Designing a nanobody against the formate dehydrogenase F4B subunit

The target was the formate dehydrogenase F4B subunit from Rhizobium, possibly a single domain of it: MSGHHHDAEAFLALVEQKRGQDTQRTPIQAAILTALELGIANDSRTFSRLLGISHALVLRELTALTERGDALHIVKRDERTLRTHYEPLAGAHPRTACINI

The starting nanobody, numbered sequentially like the target, was: QVQLQESGGGLVQAGGSLRLSCTVSGRIYDLAAMGWFRQAAGKGREFVAAMIWSSGRTYHTDSVKGRFTISKDSAKNTMYLQMNSLKPEDTAVYYCAHMDLGISVRSASNYDNWGQGTQVTVSS

Folding the sequences together gives this model.
């Protein structure tokens, strides 16, 4: 927990930069995209754990982000847990290594 | 679902000190920001100070740097603003505020939850 302070501040700076590129995104939406680009999370449960944000809130923000349809798309969703996997749309730097089938 | 309650305001002479408290009901996420803003009569809300909850990283507006200190007591879910060397220009209603993810912490529009405010009056 304490060993993440440097990483957390660097992450937040990147999120702020990402949000500045599209001010219609909420801070959490920008954080989802930032974590995806960094390859540290590509599903809702992993993102929820890493950021300490409730899974329900992550799912709500992810739904809003996908409704715009310009940054990422849903790959699969676990019907029981609602854990939702996503990847960047074409033209971003896709990271399919985190989606092992 | 975060609710905020400020306390500790009052009347004080110039050069004096006050400590404001903001008690939070509900969950404060690790990367959340808690902030202090103030509003003088006839003006908009002005950024005073903020902190990232888990890391304790702090931000202050220039006019209060060195005089005001933001801190927390995690066990009490409470944020503080220690205000020293108070000036008449510090007279305002002080608000605490919260946002789930602490980016652009100086901008009032990013904060989702606000307290009702506490009056600080600094007399000459």

All structures and effects on binding described here were computed, not measured in an experiment.

The first candidate combined Y29F and L31D in CDR1, and scored below the starting design. The binder's Tyr29 had rested on target Gly52 and Ile53 and hydrogen-bonded to target Ser54, while its Leu31 grazed Ala8, Leu12 and Leu51. The variant could not be placed reliably. Losing the hydroxyl or putting a charge beside nonpolar residues could have been responsible.

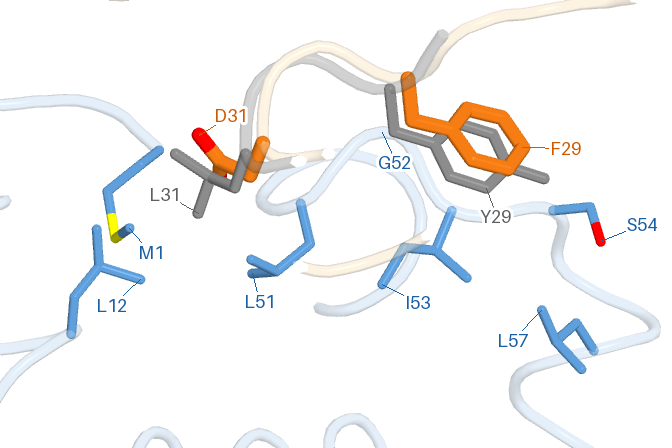
Y29F and L31D are shown near target Leu12, Leu51, Gly52 and Ile53, with old side chains gray, new ones orange and target residues blue. The close-ups each come from a single predicted structure, whose polar contacts are dashed; the discussion ignores those that don't recur across predictions.

L101F, in CDR3, reduced predicted binding. The binder's Leu101 had nestled against Leu12, Pro27 and Ile28 on the target's helices, but with phenylalanine no dependable binding geometry emerged. Both side chains are hydrophobic, so the rigid ring's size or shape was the likely problem.

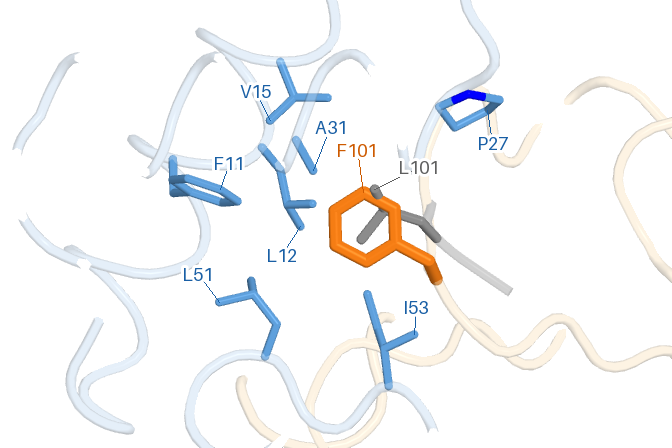
L101F is shown with target Leu12, Val15, Pro27, Ala31 and Ile53.

Together, R57N in CDR2 and G102W in CDR3 were expected to hurt. The binder's Arg57 had formed a salt bridge with target Glu9, and its Gly102 lay lightly against Leu12. Asparagine removed the charge, while tryptophan added bulk where there may have been little room. The resulting complex was too uncertain to separate these effects.

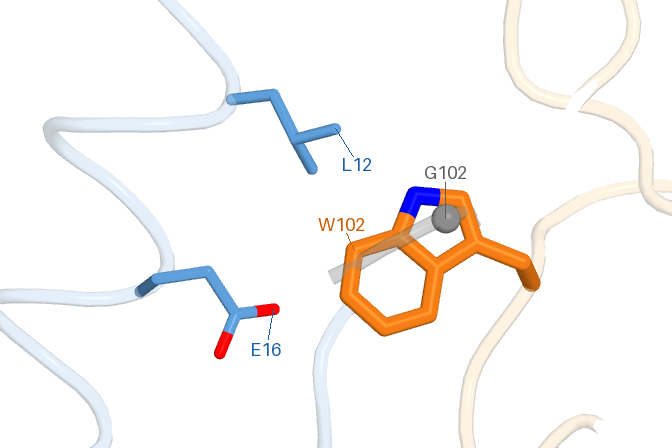
G102W is shown beside target Leu12 and Glu16.

R106T left predicted binding essentially unchanged. Neither arginine nor threonine at this CDR3 position made lasting contact with the target, which probably explains the indifference. The starting design remained the current lead.

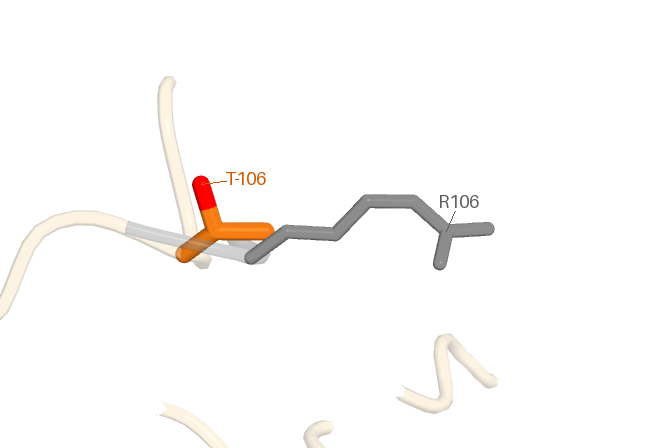
R106T is shown with no target residue close enough to draw.

With L101E and I103Y in CDR3, the nanobody was less likely to bind, by the model. Its Leu101 had covered target Leu12, Pro27 and Ile28, and its Ile103 lay against Leu12, Val15, Arg19 and Pro27. No trustworthy arrangement replaced these contacts. Burying a carboxylate is costly, and tyrosine may have been too large, but neither change was tested alone.

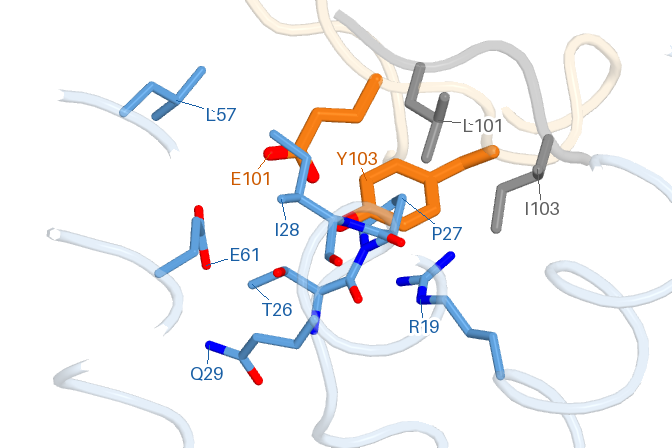
L101E and I103Y, laid onto the earlier design's pose, are shown near target Arg19, Pro27 and Ile28.

Y29S scored about level with the current lead and was not kept. Serine in this CDR1 position gave up tyrosine's contacts with target Ile53 and Ser54, but still touched Gly52 and hydrogen-bonded to the backbone of Leu51. The binder's Leu31 also reached target Phe11. These gains apparently offset the losses, suggesting that the ring was dispensable.

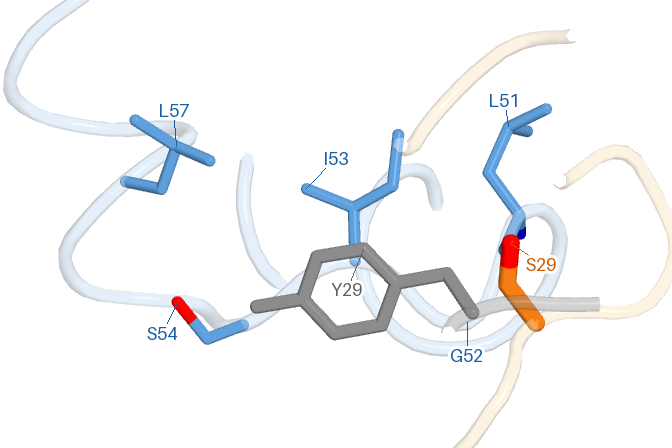
Y29S is shown with target Leu51, Gly52, Ile53 and Ser54.

Pairing Y29R in CDR1 with D100E in CDR3 was predicted to weaken binding. The binder's Tyr29 had lain along the target's Gly52–Ser54 stretch, and its Asp100 had only brushed Ile28 and Leu57. The variant's position on the target was uncertain. Long charged side chains may have suited this largely nonpolar area poorly.

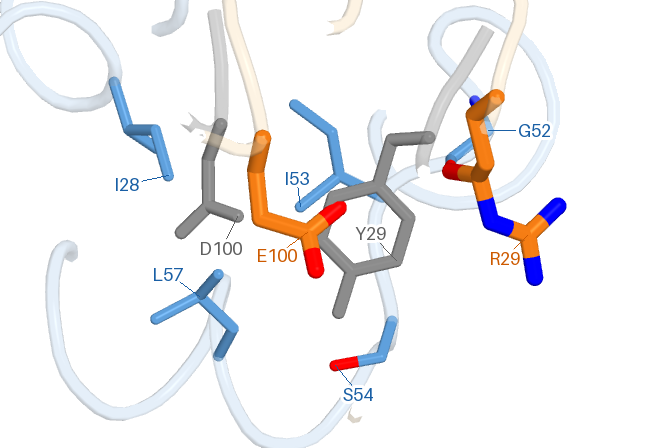
Y29R and D100E are shown near target Ile28, Gly52, Ile53 and Leu57.

D30P, in CDR1, greatly improved predicted binding. The binder's Asp30 had made no stable contact, whereas proline settled against target Gly52. Neighbouring Tyr29 gained target Leu57, although the binder's Leu101 lost Ile28. Proline restricts the backbone, so it may have held the loop in a useful shape, and removing a charge may also have helped. This candidate became the current lead.

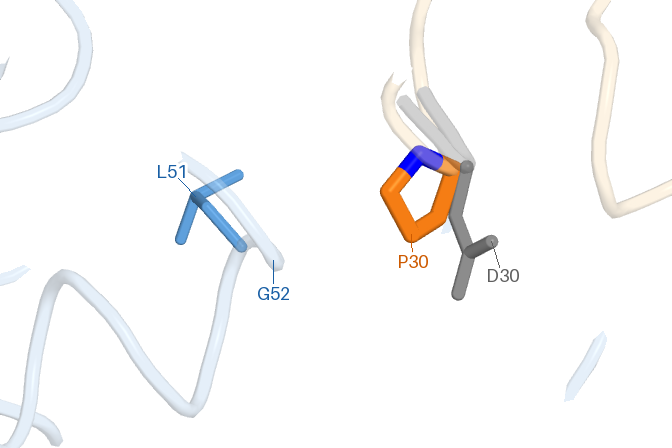
D30P is shown beside target Leu51 and Gly52.

Y29A in CDR1 and I52G in CDR2 together scored below the current lead. Of Tyr29's partners on the target, Gly52, Ile53 and Leu57, alanine kept only Gly52, and glycine lost Ile52's contact with target Leu12. The binder's Arg27, Pro30 and Ser55 also lost interactions, despite new packing by its Leu31, Asp100 and Leu101. Trimming both side chains probably removed too much surface.

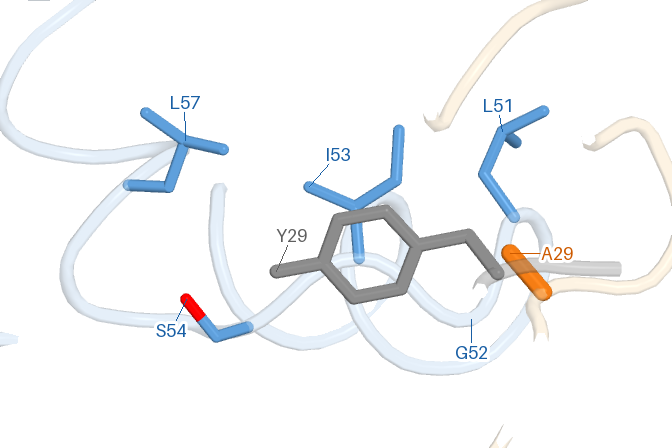
Y29A is shown with target Gly52, Ile53 and Leu57.

D100Y and L101I, adjacent in CDR3, were predicted to strengthen binding. Where aspartate had skimmed target Ile28 and Leu57, Tyr100 lay against Gly52, Ile53 and Leu57. Ile101 kept target Pro27, gave up Leu12 and gained Ile28, Ala31 and Ile53. The binder's Tyr29 shifted from Ile53 and Leu57 to Leu51, and its Ser54 backbone hydrogen-bonded to target His5. Fuller coverage of the hydrophobic patch plausibly explained the gain, though the credit belonged to the pair. Both joined D30P in the current lead.

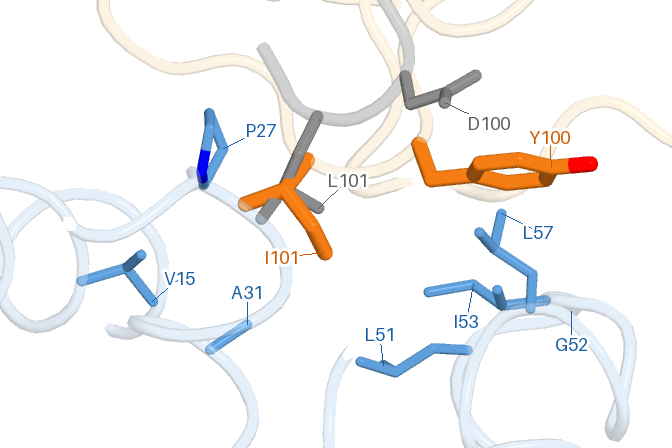
D100Y and L101I are shown against target Pro27, Ala31, Gly52, Ile53 and Leu57.

Predicted binding hardly moved with S54G in CDR2. The backbone hydrogen bond from the binder's Ser54 to target His5 gave way to a glancing contact, so that bond seemed to contribute little. The current lead kept serine.

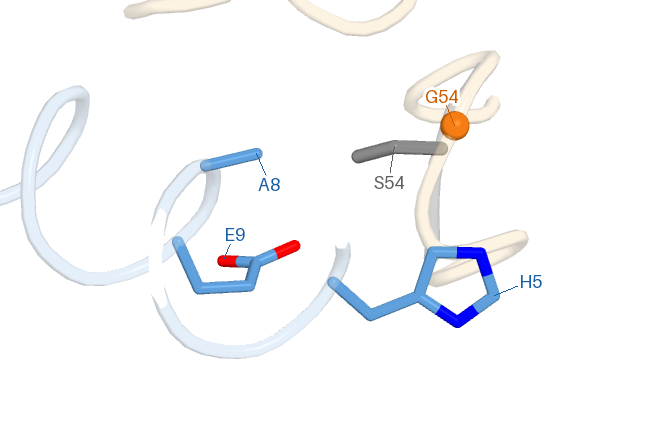
S54G is shown near target His5, Ala8 and Glu9.

A candidate carrying I103Y and D112K, both in CDR3, scored far below the current lead. The binder's Ile103 had fitted among target Leu12, Val15, Glu16, Arg19 and Pro27, while its Asp112 only grazed Ile28. As with the earlier Tyr103 candidate, no reliable complex was predicted. That cast suspicion on the larger ring, although the charge reversal at 112 could also have mattered.

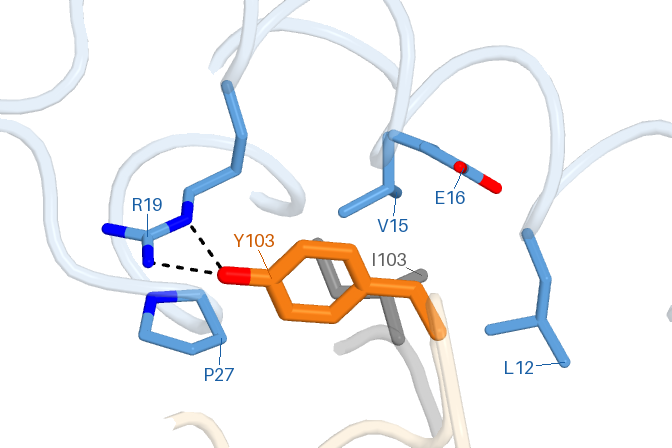
I103Y is shown among target Leu12, Val15, Glu16, Arg19 and Pro27.

G102A, in CDR3, was expected to hurt binding. Alanine pressed on target Leu12, which glycine had scarcely touched, but the binder's Ile103 lost its own contact with that leucine. Even a methyl group may have displaced a more useful neighbour, or the loop may have needed glycine's backbone freedom. Either reading also fitted the earlier tryptophan candidate.

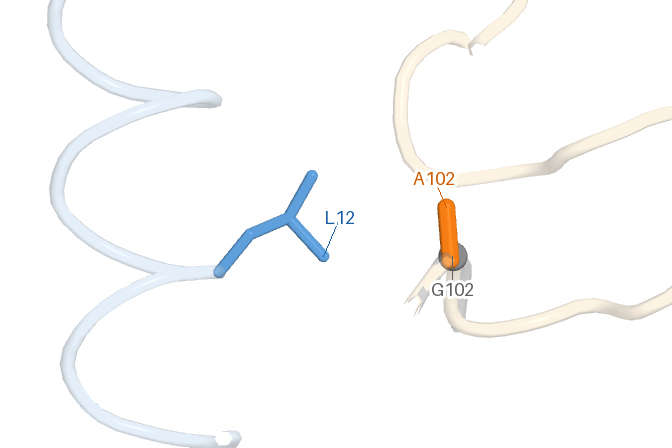
G102A is shown beside target Leu12.

Combining M99V and D112I in CDR3 sharply reduced predicted binding. The binder's Met99 and Asp112 had only brushed target Pro27 and Ile28, respectively, and neither replacement held a contact. Elsewhere, CDR1 shifted toward target Gly52–Ser54, and CDR2 lost hydrogen bonds to His5 and Glu9. The slight direct contacts hardly explained so large a drop; the original residues may have supported the shape of CDR3.

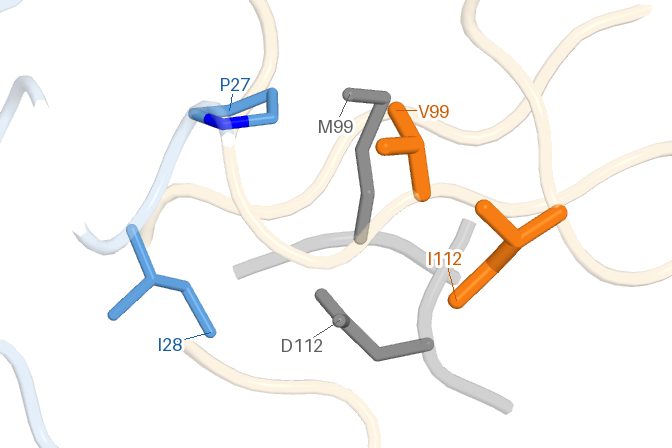
M99V and D112I are shown near target Pro27 and Ile28.

S104N, in CDR3, made no appreciable difference to predicted binding and was not adopted. The binder's Ser104 had hydrogen-bonded to target Glu16, and asparagine reached both Glu16 and Arg19. Polar groups give up bonds to water when they pair, which may be why the extra bond brought no gain.

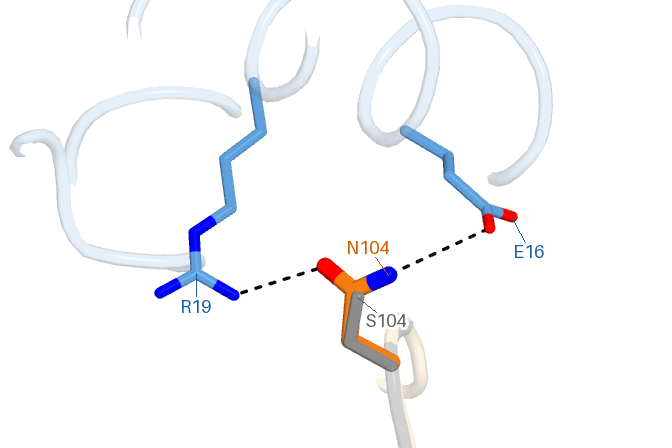
S104N is shown with target Glu16 and Arg19.

L31A in CDR1 and I52R in CDR2 made the nanobody more likely to bind, by the model. The binder's Leu31 had contacted target Ala8, Phe11, Leu12 and Leu51, and alanine retained only Leu12. Its Ile52 had by then only skirted Glu9 and Leu12, whereas Arg52 lay across Leu12 and formed salt bridges with Glu9 and Glu16. Arginine suited this helix face, offering a hydrocarbon stem to the leucine and a positive tip to the glutamates.

Meanwhile, the binder's Ile101 gained target Leu51, its Ser104 replaced Asn110 in hydrogen-bonding to Arg19, and its Ser54 lost the bond to His5. The salt bridges were a plausible source of the gain, but the smaller alanine may have made room as well. Both changes entered the current lead.

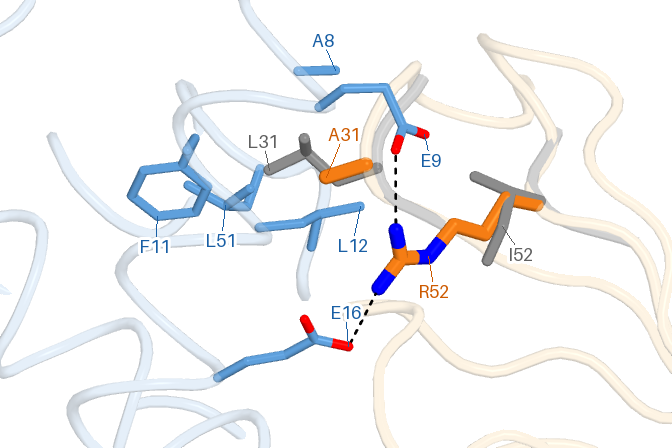
L31A and I52R are shown with target Glu9, Phe11, Leu12, Glu16 and Leu51.

With R57K in CDR2, predicted binding stayed about the same, and arginine was retained. The binder's Arg57 no longer held its original salt bridge to target Glu9, and lysine made no persistent contact either, so there was apparently little to lose.

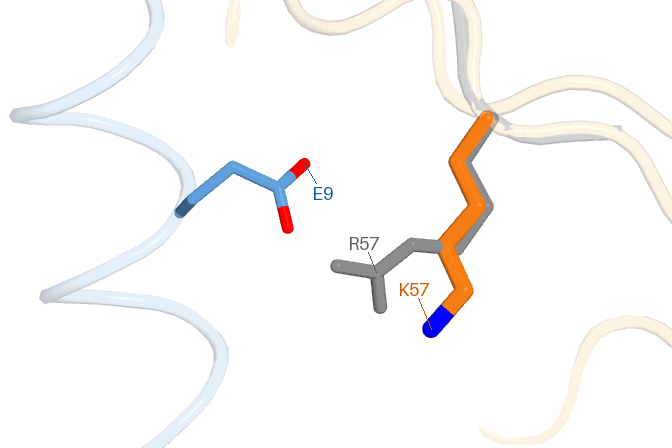
R57K is shown near target Glu9.

I101Q, in CDR3, was predicted to weaken binding greatly. The binder's Ile101 had sat among target Pro27, Ile28, Ala31, Leu51 and Ile53, and with glutamine the complex could not be modelled with confidence. An amide would find few hydrogen-bond partners among those side chains. Alongside the phenylalanine and glutamate candidates, this suggested a site selective for both shape and hydrophobicity.

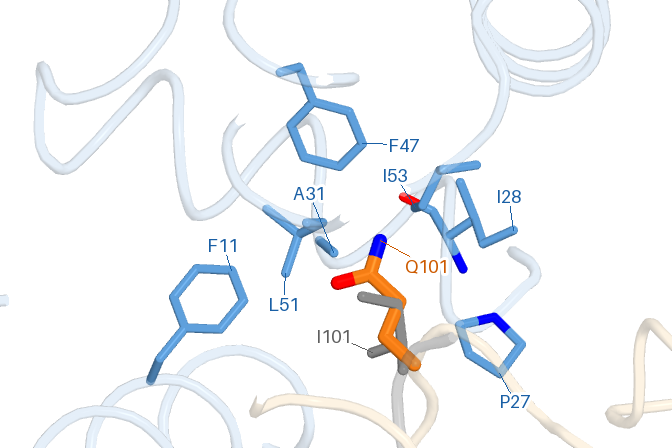
I101Q, laid onto the earlier design's pose, is shown among target Pro27, Ile28, Ala31, Leu51 and Ile53.

Y100K with G102E, both in CDR3, scored well below the current lead, by a wide margin. The binder's Tyr100 had covered target Gly52, Ile53 and Leu57, and its Gly102 had lightly touched Leu12. No convincing placement was found. Both changes brought charge to nonpolar surfaces, and glutamate added bulk where even alanine had been unfavourable, so either could have contributed.

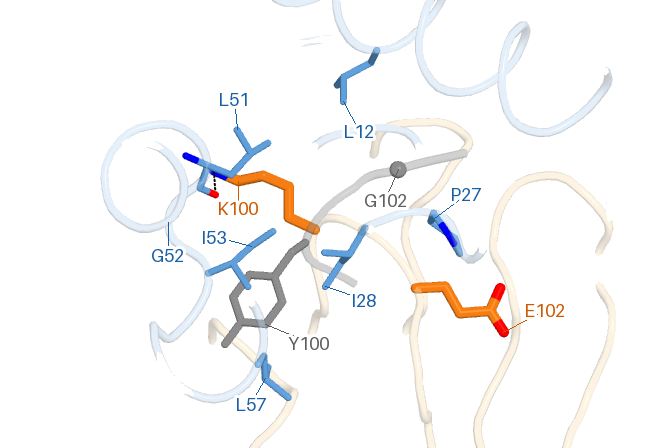
Y100K and G102E are shown near target Leu12, Gly52, Ile53 and Leu57.

The best design overall carried D30P, L31A, I52R, D100Y and L101I. It scored far above the starting nanobody, and its interface was predicted with confidence.

Its sequence was: QVQLQESGGGLVQAGGSLRLSCTVSGRIYPAAAMGWFRQAAGKGREFVAAMRWSSGRTYHTDSVKGRFTISKDSAKNTMYLQMNSLKPEDTAVYYCAHMYIGISVRSASNYDNWGQGTQVTVSS

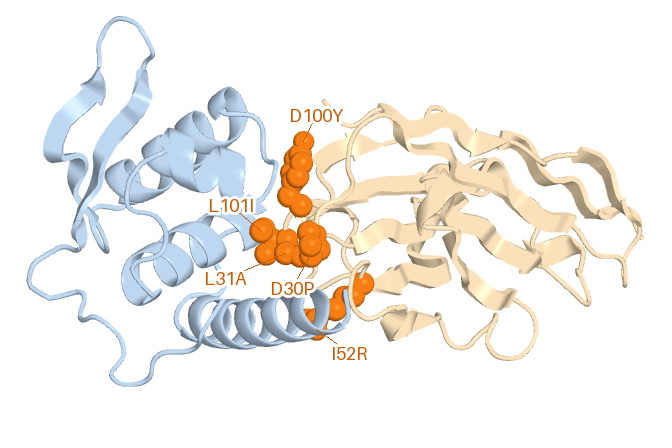
The final complex is shown with the target pale blue, the binder pale orange and side chains that differ from the start as orange spheres.

For this target, the predictions favoured a hydrophobic CDR3 core. Binder position 101 called for a branched aliphatic side chain among target Pro27, Ile28, Ala31, Leu51 and Ile53, with tyrosine at 100 covering Gly52, Ile53 and Leu57. Glycine was preferred at 102, leaving isoleucine at 103 to fit between the Leu12–Arg19 helix face and Pro27. Beside this core, the model favoured arginine at binder position 52, bridging target Glu9 and Glu16, introduced together with alanine at 31. Proline at 30 gave the clearest single gain, perhaps through loop shape, since its direct contact did not persist.

The predictions tolerated the modest swaps tried singly at binder positions 29, 54, 57, 104 and 106. They argued against a polar or aromatic residue at 101 and any side chain at 102. Less certainly, because the changes came in pairs, they also disfavoured charge against the hydrophobic patch, tyrosine at 103, and replacing Met99 or Asp112.